Researcher: The target is the DUF6314 domain-containing protein from Kingella kingae: MCRLLLNQKTIMQTPLKNLWTALSQIQSVQFTAQQSNQTSHGTGTIQVQCNTAEQWIDFHETLIRNQKQRAFDIKRWQFAADHVAFCRYRNGEYESIFRFAYGEQGWQMQQEYWCEPDCYRGELQQQGDSIHLRVQIAGKNKAQIVDYVYTA

The starting nanobody, numbered sequentially along its chain, is: QVQLVESGGGLAQAGGSLRLSCAASGRTSSIALMAWFRQPPGKEREFVAAGFWRGDYTYYADSVKGRFTISRDNAKNTVYLQMNSLKPEDTAVYYCAATVYGGSDGESDYDYWGQGTQVTVSS

Structure prediction before any mutation:
Amino acid sequence: MCRLLLNQKTIMQTPLKNLWTALSQIQSVQFTAQQSNQTSHGTGTIQVQCNTAEQWIDFHETLIRNQKQRAFDIKRWQFAADHVAFCRYRNGEYESIFRFAYGEQGWQMQQEYWCEPDCYRGELQQQGDSIHLRVQIAGKNKAQIVDYVYTA
Amino acid sequence: QVQLVESGGGLAQAGGSLRLSCAASGRTSSIALMAWFRQPPGKEREFVAAGFWRGDYTYYADSVKGRFTISRDNAKNTVYLQMNSLKPEDTAVYYCAATVYGGSDGESDYDYWGQGTQVTVSS
Repeated sequence: MCRLLLNQKTIMQTPLKNLWTALSQIQSVQFTAQQSNQTSHGTGTIQVQCNTAEQWIDFHETLIRNQKQRAFDIKRWQFAADHVAFCRYRNGEYESIFRFAYGEQGWQMQQEYWCEPDCYRGELQQQGDSIHLRVQIAGKNKAQIVDYVYTA
Repeated sequence: QVQLVESGGGLAQAGGSLRLSCAASGRTSSIALMAWFRQPPGKEREFVAAGFWRGDYTYYADSVKGRFTISRDNAKNTVYLQMNSLKPEDTAVYYCAATVYGGSDGESDYDYWGQGTQVTVSS
């Protein structure tokens, strides 16, 4: 369903094509959030929507917080030949939070920080069929780390 | 910034239907998700349905799945709640809400609220 076009397969770097394939198959997420001295856990379901012509994959997320409250969100993975941008849907737009490129040490964040008003740092790993994303948030009076594990 | 006005409430018989409208004005291009909540007599306000302003993904409280449908007309900046197979338990003040972020089935995540429209379902 989410197959890349032939010209896209020729131009896109192999790690990006592999990531595209893995992300297109995601169905669920588990996450662990650490803030101050507290740790919390959550789960969710992911419905994937792809647009091969525009080279994006949208995650339509339903997350379960505190085992009862549902949260609804959209995340976009916007692909280019040599990077992928992780975006959130805010103010009617997809805002890029992280840009990742594949280098000698794996996926590397291309920008140092995204700050508005909190600073965000991301780490991305593909481990077999699972995708691991760590989001670090540094704000005025908080530091938070959220580890996401996306699986098919 | 964003103003929401509900309409379409009224009196219905059990098994009947009503269609609620929520007209949005102001900075409507910033809306990410619209929702309907309701407050039954003597109870706390509760989630009914939500839908993203763009895209086709919708969410429903278990008590209304299969009976209620949220929809939108972006040209009119309006969100609808089609309520079918109404029950006396659906009697409530219905509120439209909006957020510029992601949403939830909790009311605290919504930035903008309408004044409400009364729906009364008699047996």

Modeller: All structures and binding outcomes here are computed predictions rather than measurements.

Researcher: True or false: S30→D + I31→L + Y59→P + G106→S strengthens binding.

Modeller: False; predicted binding is essentially unchanged. In CDR2, proline rests against target F72 as tyrosine did, and the other edited residues only graze the target. The starting design remains our template, the best so far.

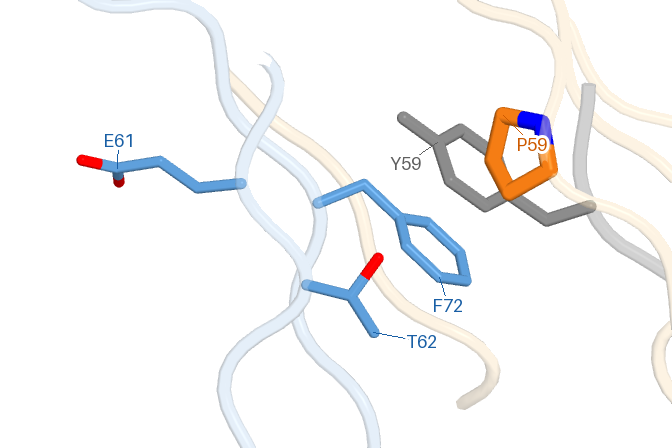
Y59→P near target E61, T62 and F72, with the old side chain gray, the new one orange and target residues blue. Throughout, dashed lines are the polar contacts of just the one model drawn; the text goes by what most predictions agree on, which may be fewer bonds.

Researcher: How does Y59→F + G103→L + G106→L affect the bound state?

Modeller: It is predicted to be greatly destabilised, with no reliable placement of the nanobody. In the template, CDR3's G103 makes a backbone-to-backbone hydrogen bond with target F72. Such a close approach may leave no room for leucine, though the other edits could contribute.

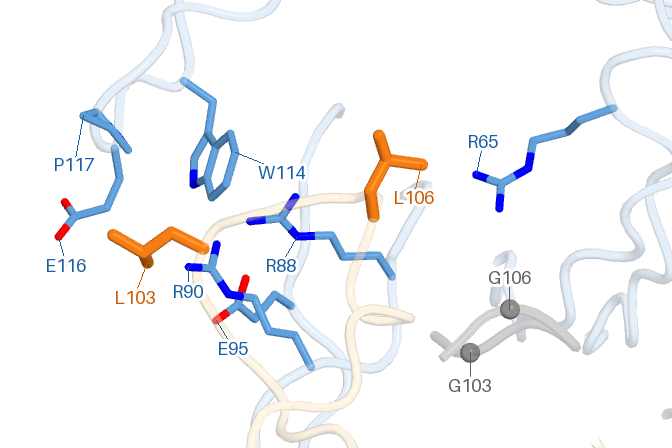
G103→L + G106→L overlaid on the template's pose, with target R65, R88, R90 and W114.

Researcher: Is S30→D + F52→Y + Y57→S + S104→M bad news for binding?

Modeller: Yes, predicted binding suffers badly, and the pose becomes uncertain. The template's F52 lies against target F72, D73, I74 and Y89, and its Y57 against target Q47 and H60. Adding a hydroxyl to one ring and removing the other may spoil this CDR2 packing.

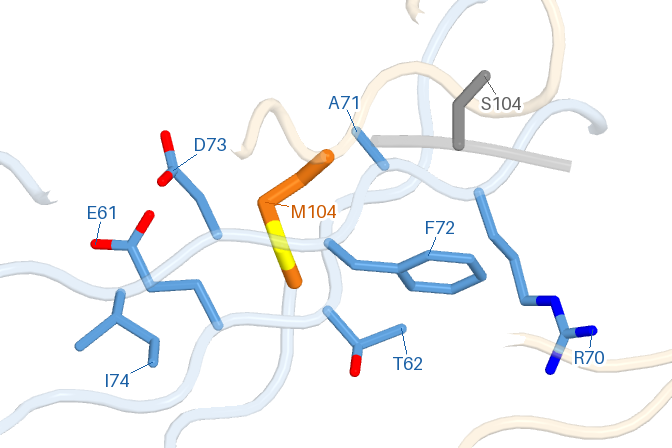
S104→M overlaid on the template's pose, with target R70, A71 and F72.

Researcher: Consider D56→G + Y57→F + D105→T + G106→D. Does it raise, lower or preserve binding?

Modeller: It raises predicted binding, and this design becomes the template. In CDR2, F57 keeps tyrosine's packing, while position 56 still has no steady contact. In CDR3, T105 gives up a salt bridge with target R70 but keeps both hydrogen bonds to its backbone. The new D106 packs against and hydrogen-bonds to target Q69, which glycine only brushed. That gain may outweigh the losses, which include hydrogen bonds to target R90 and G92.

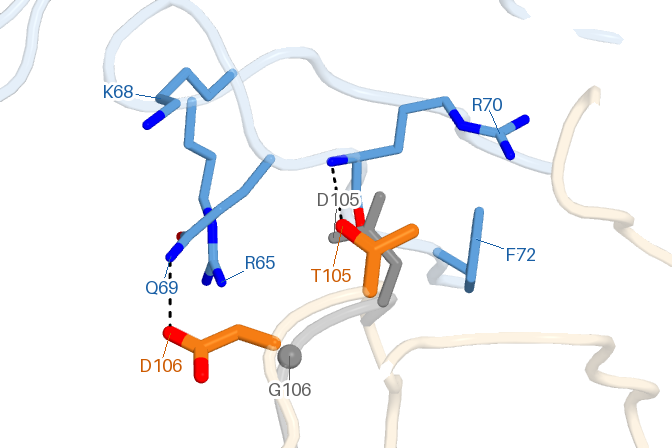
D105→T + G106→D beside target Q69, R70 and F72.

Researcher: How does I31→S + F52→L rank against the new template?

Modeller: Far below it in predicted binding, without a trustworthy pose. Binder I31 hardly meets the target, so the likelier cause is losing binder F52's broad, flat ring, which leucine may replace poorly.

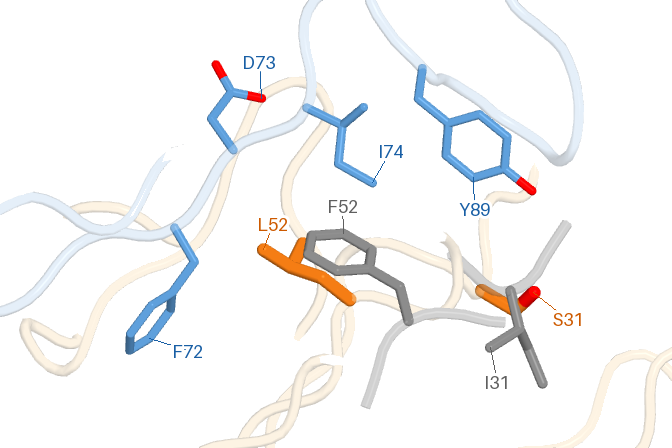
F52→L + I31→S with target F72, D73, I74 and Y89.

Researcher: True or false: G102→D + G103→F strengthens binding.

Modeller: False; predicted binding gets much weaker, and no clear complex emerges. Both CDR3 glycines run beside target F72. A ring could obstruct the backbone pairing there, and aspartate could repel target D73.

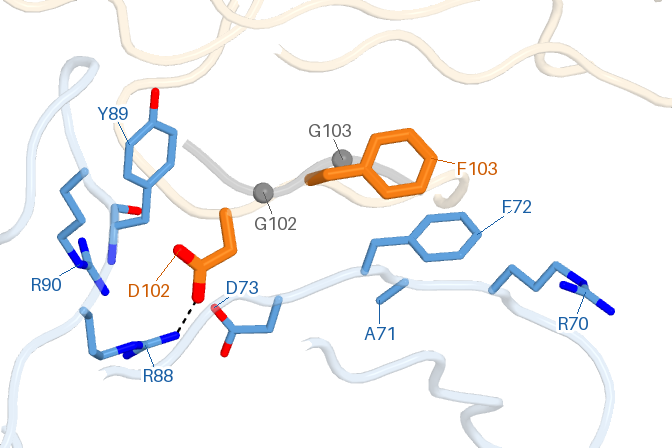
G103→F + G102→D with target A71, F72 and D73.

Researcher: What does F52→W + G103→K do to the bound state?

Modeller: The modelled state is strongly destabilised, leaving new contacts unknown. Tryptophan may be too large for the patch around target I74 and Y89, while lysine may crowd the backbone bond to target F72.

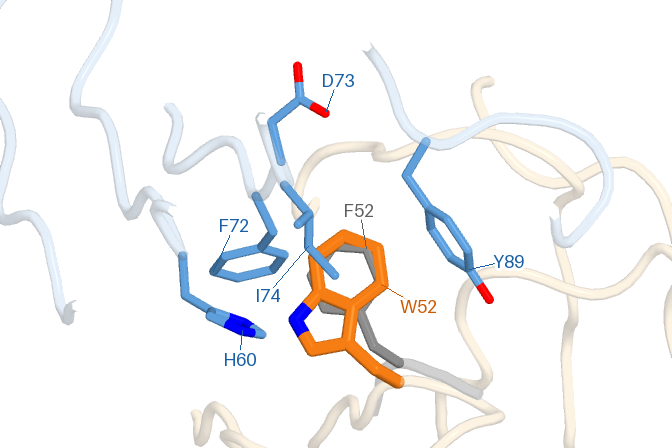
F52→W with target F72, I74 and Y89.

Researcher: Does S30→P + L33→M + R54→S + Y59→F hurt binding?

Modeller: Yes, predicted binding falls sharply, with no dependable pose. In the template, L33 and Y59 both touch target F72, S30 touches target N91, and R54 touches target Y89. These contacts don't reveal which edit is responsible.

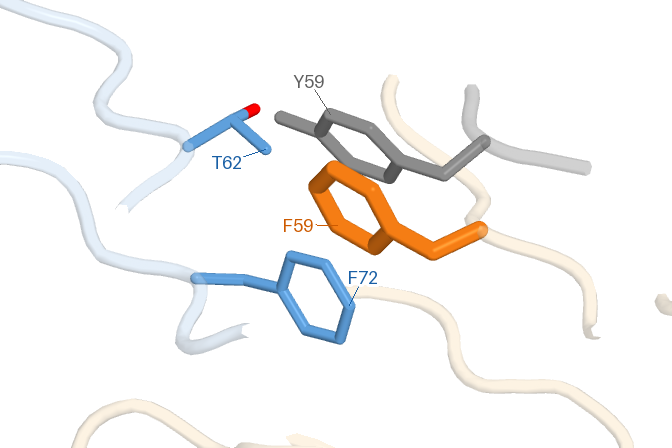
Y59→F with target T62 and F72.

Researcher: Consider S29→D + S30→T + R54→T + T105→I. Does binding rise, fall or hold?

Modeller: It is predicted to hold, so the template stays. The new threonines keep the packing against target N91 and Y89, and binder D29 remains peripheral. Lacking a hydroxyl, binder I105 loses one hydrogen bond to target R70, but keeps the backbone pairing and packs against target Q69 and R70. Elsewhere, a hydrogen bond to target Q49 appears and one to Q69 disappears, so the changes may cancel.

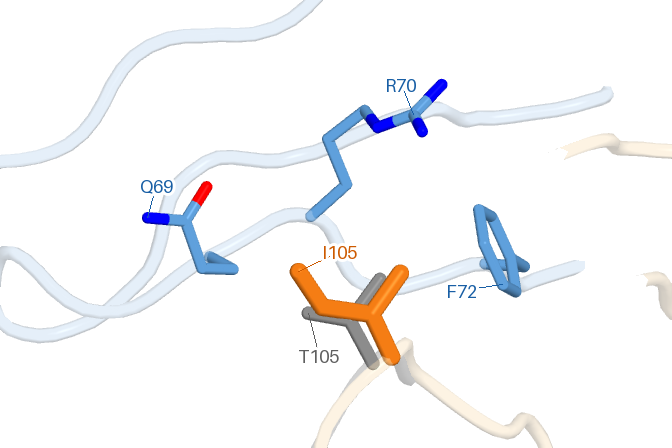
T105→I beside target Q69, R70 and F72.

Researcher: Where does S30→A + V100→I + G102→R + G103→L rank against the template?

Modeller: Far below it in predicted binding, with no settled pose. The template's V100 and G103 pair with the backbone of target N91 and F72, respectively. Replacing G103 is again a suspect, though it isn't isolated.

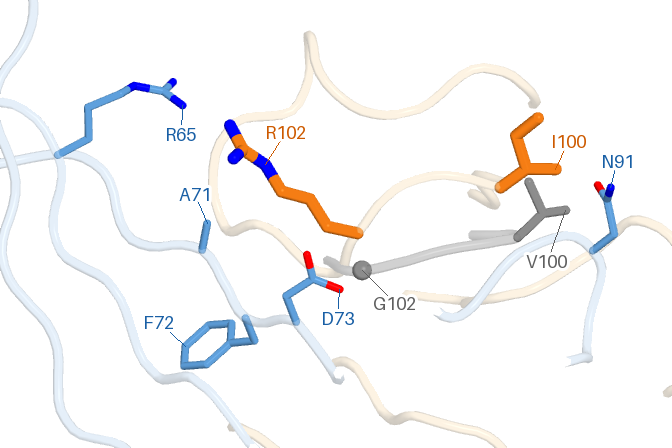
G102→R + V100→I with target R65, D73 and N91.

Researcher: True or false: R54→P + Y101→G strengthens binding.

Modeller: True, predicted binding improves, making this the template. In CDR2, P54 keeps arginine's contact with target Y89 and adds I74; its compact nonpolar ring plausibly suits that hydrophobic pair. In CDR3, G101 gives up tyrosine's packing against target R90, and binder F52 loses target Y89. Either edit could drive the gain.

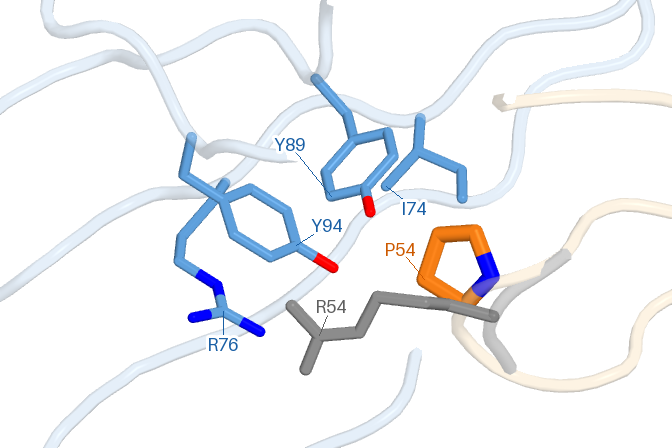
R54→P beside target I74, R76, Y89 and Y94.

Researcher: How would you characterise the bound state after G101→Q + G103→W + T105→Y + D109→Q?

Modeller: Heavily destabilised in the prediction, with no credible pose. Large rings may disrupt CDR3's backbone bonds to target R70 and F72. Glutamine also removes the charge behind binder D109's salt bridge with target R65.

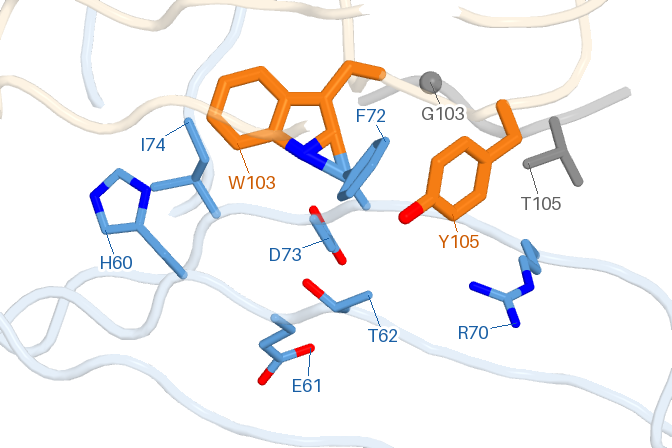
T105→Y + G103→W with target T62, R70 and F72.

Researcher: Is P54→R + Y59→K bad news for binding?

Modeller: Yes, predicted binding suffers. Restoring arginine loses the contact with target I74. Lysine still lies against target F72 and adds hydrogen bonds to target Q47 and T62, but these may not repay the loss of the proline and tyrosine rings.

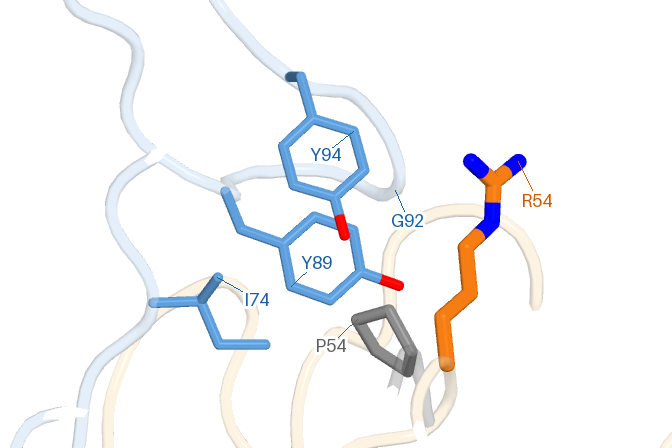
P54→R beside target I74, Y89, G92 and Y94.

Researcher: Consider L33→F + V100→N + G102→R. Does it raise, lower or preserve binding?

Modeller: It raises predicted binding, and the edits join the template. In CDR1, F33 extends leucine's contact with target F72 to D73 and I74. Binder F52 trades target F72 and D73 for Y89, and binder P54 leaves target I74. In CDR3, N100 loses packing against target R90 but keeps the backbone bond to N91. Binder R102 lies against target A71 and D73, whose negative charge may offset repulsion from nearby target R65. Broader packing could explain the gain, but no single edit can be credited.

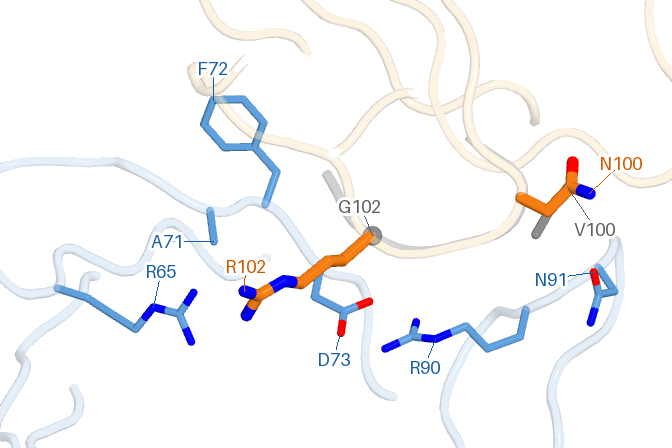
V100→N + G102→R beside target R65, A71, D73 and N91.

Researcher: How does F33→I + Y59→S + G103→V rank against this template?

Modeller: Far below it in predicted binding, and its placement is unreliable. It removes two rings from target F72, including binder Y59, which by now also touches target T62 and hydrogen-bonds to R70. Branched valine may also hinder CDR3's backbone pairing.

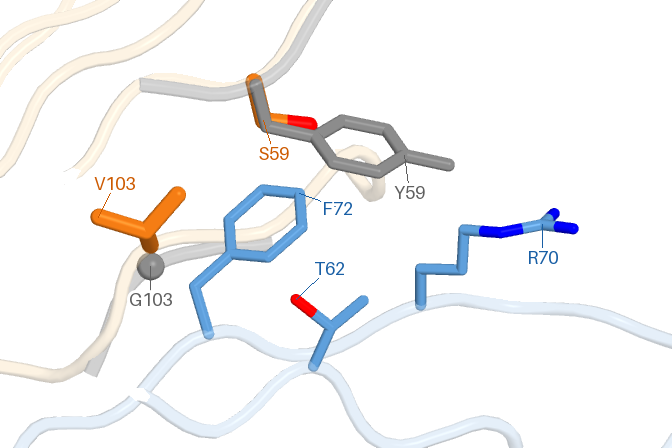
Y59→S + G103→V overlaid on the template's pose, with target T62, R70 and F72.

Researcher: Which design is best overall?

Modeller: The one carrying L33→F + R54→P + D56→G + Y57→F + V100→N + Y101→G + G102→R + D105→T + G106→D. It has a confidently modelled interface and is predicted to bind far better than the start: QVQLVESGGGLAQAGGSLRLSCAASGRTSSIAFMAWFRQPPGKEREFVAAGFWPGGFTYYADSVKGRFTISRDNAKNTVYLQMNSLKPEDTAVYYCAATNGRGSTDESDYDYWGQGTQVTVSS

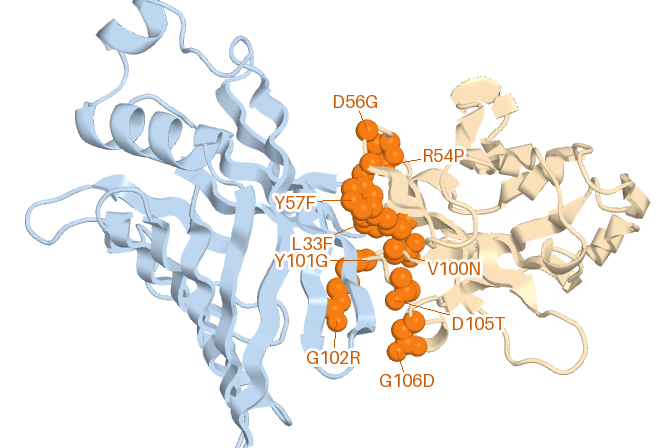
The final complex, with the target pale blue, the binder pale orange and side chains that differ from the start as orange spheres.

Researcher: What does this target want from a binder?

Modeller: The predictions favour rings over target F72, I74 and Y89, supplied by binder F33, F52, P54 and Y59, with binder F57 against target H60. They also favour backbone pairing from binder positions 100, 103 and 105 to target N91, F72 and R70. Positions 100 and 105 accept more than one side chain, and the starting salt bridge to target R70 appears dispensable. Binder R102 offers a long side chain beside target D73, and binder D106 a polar partner for target Q69.

Above all, they favour keeping binder G103 and F52. Every design replacing either is predicted to bind far worse, although each also carries other edits.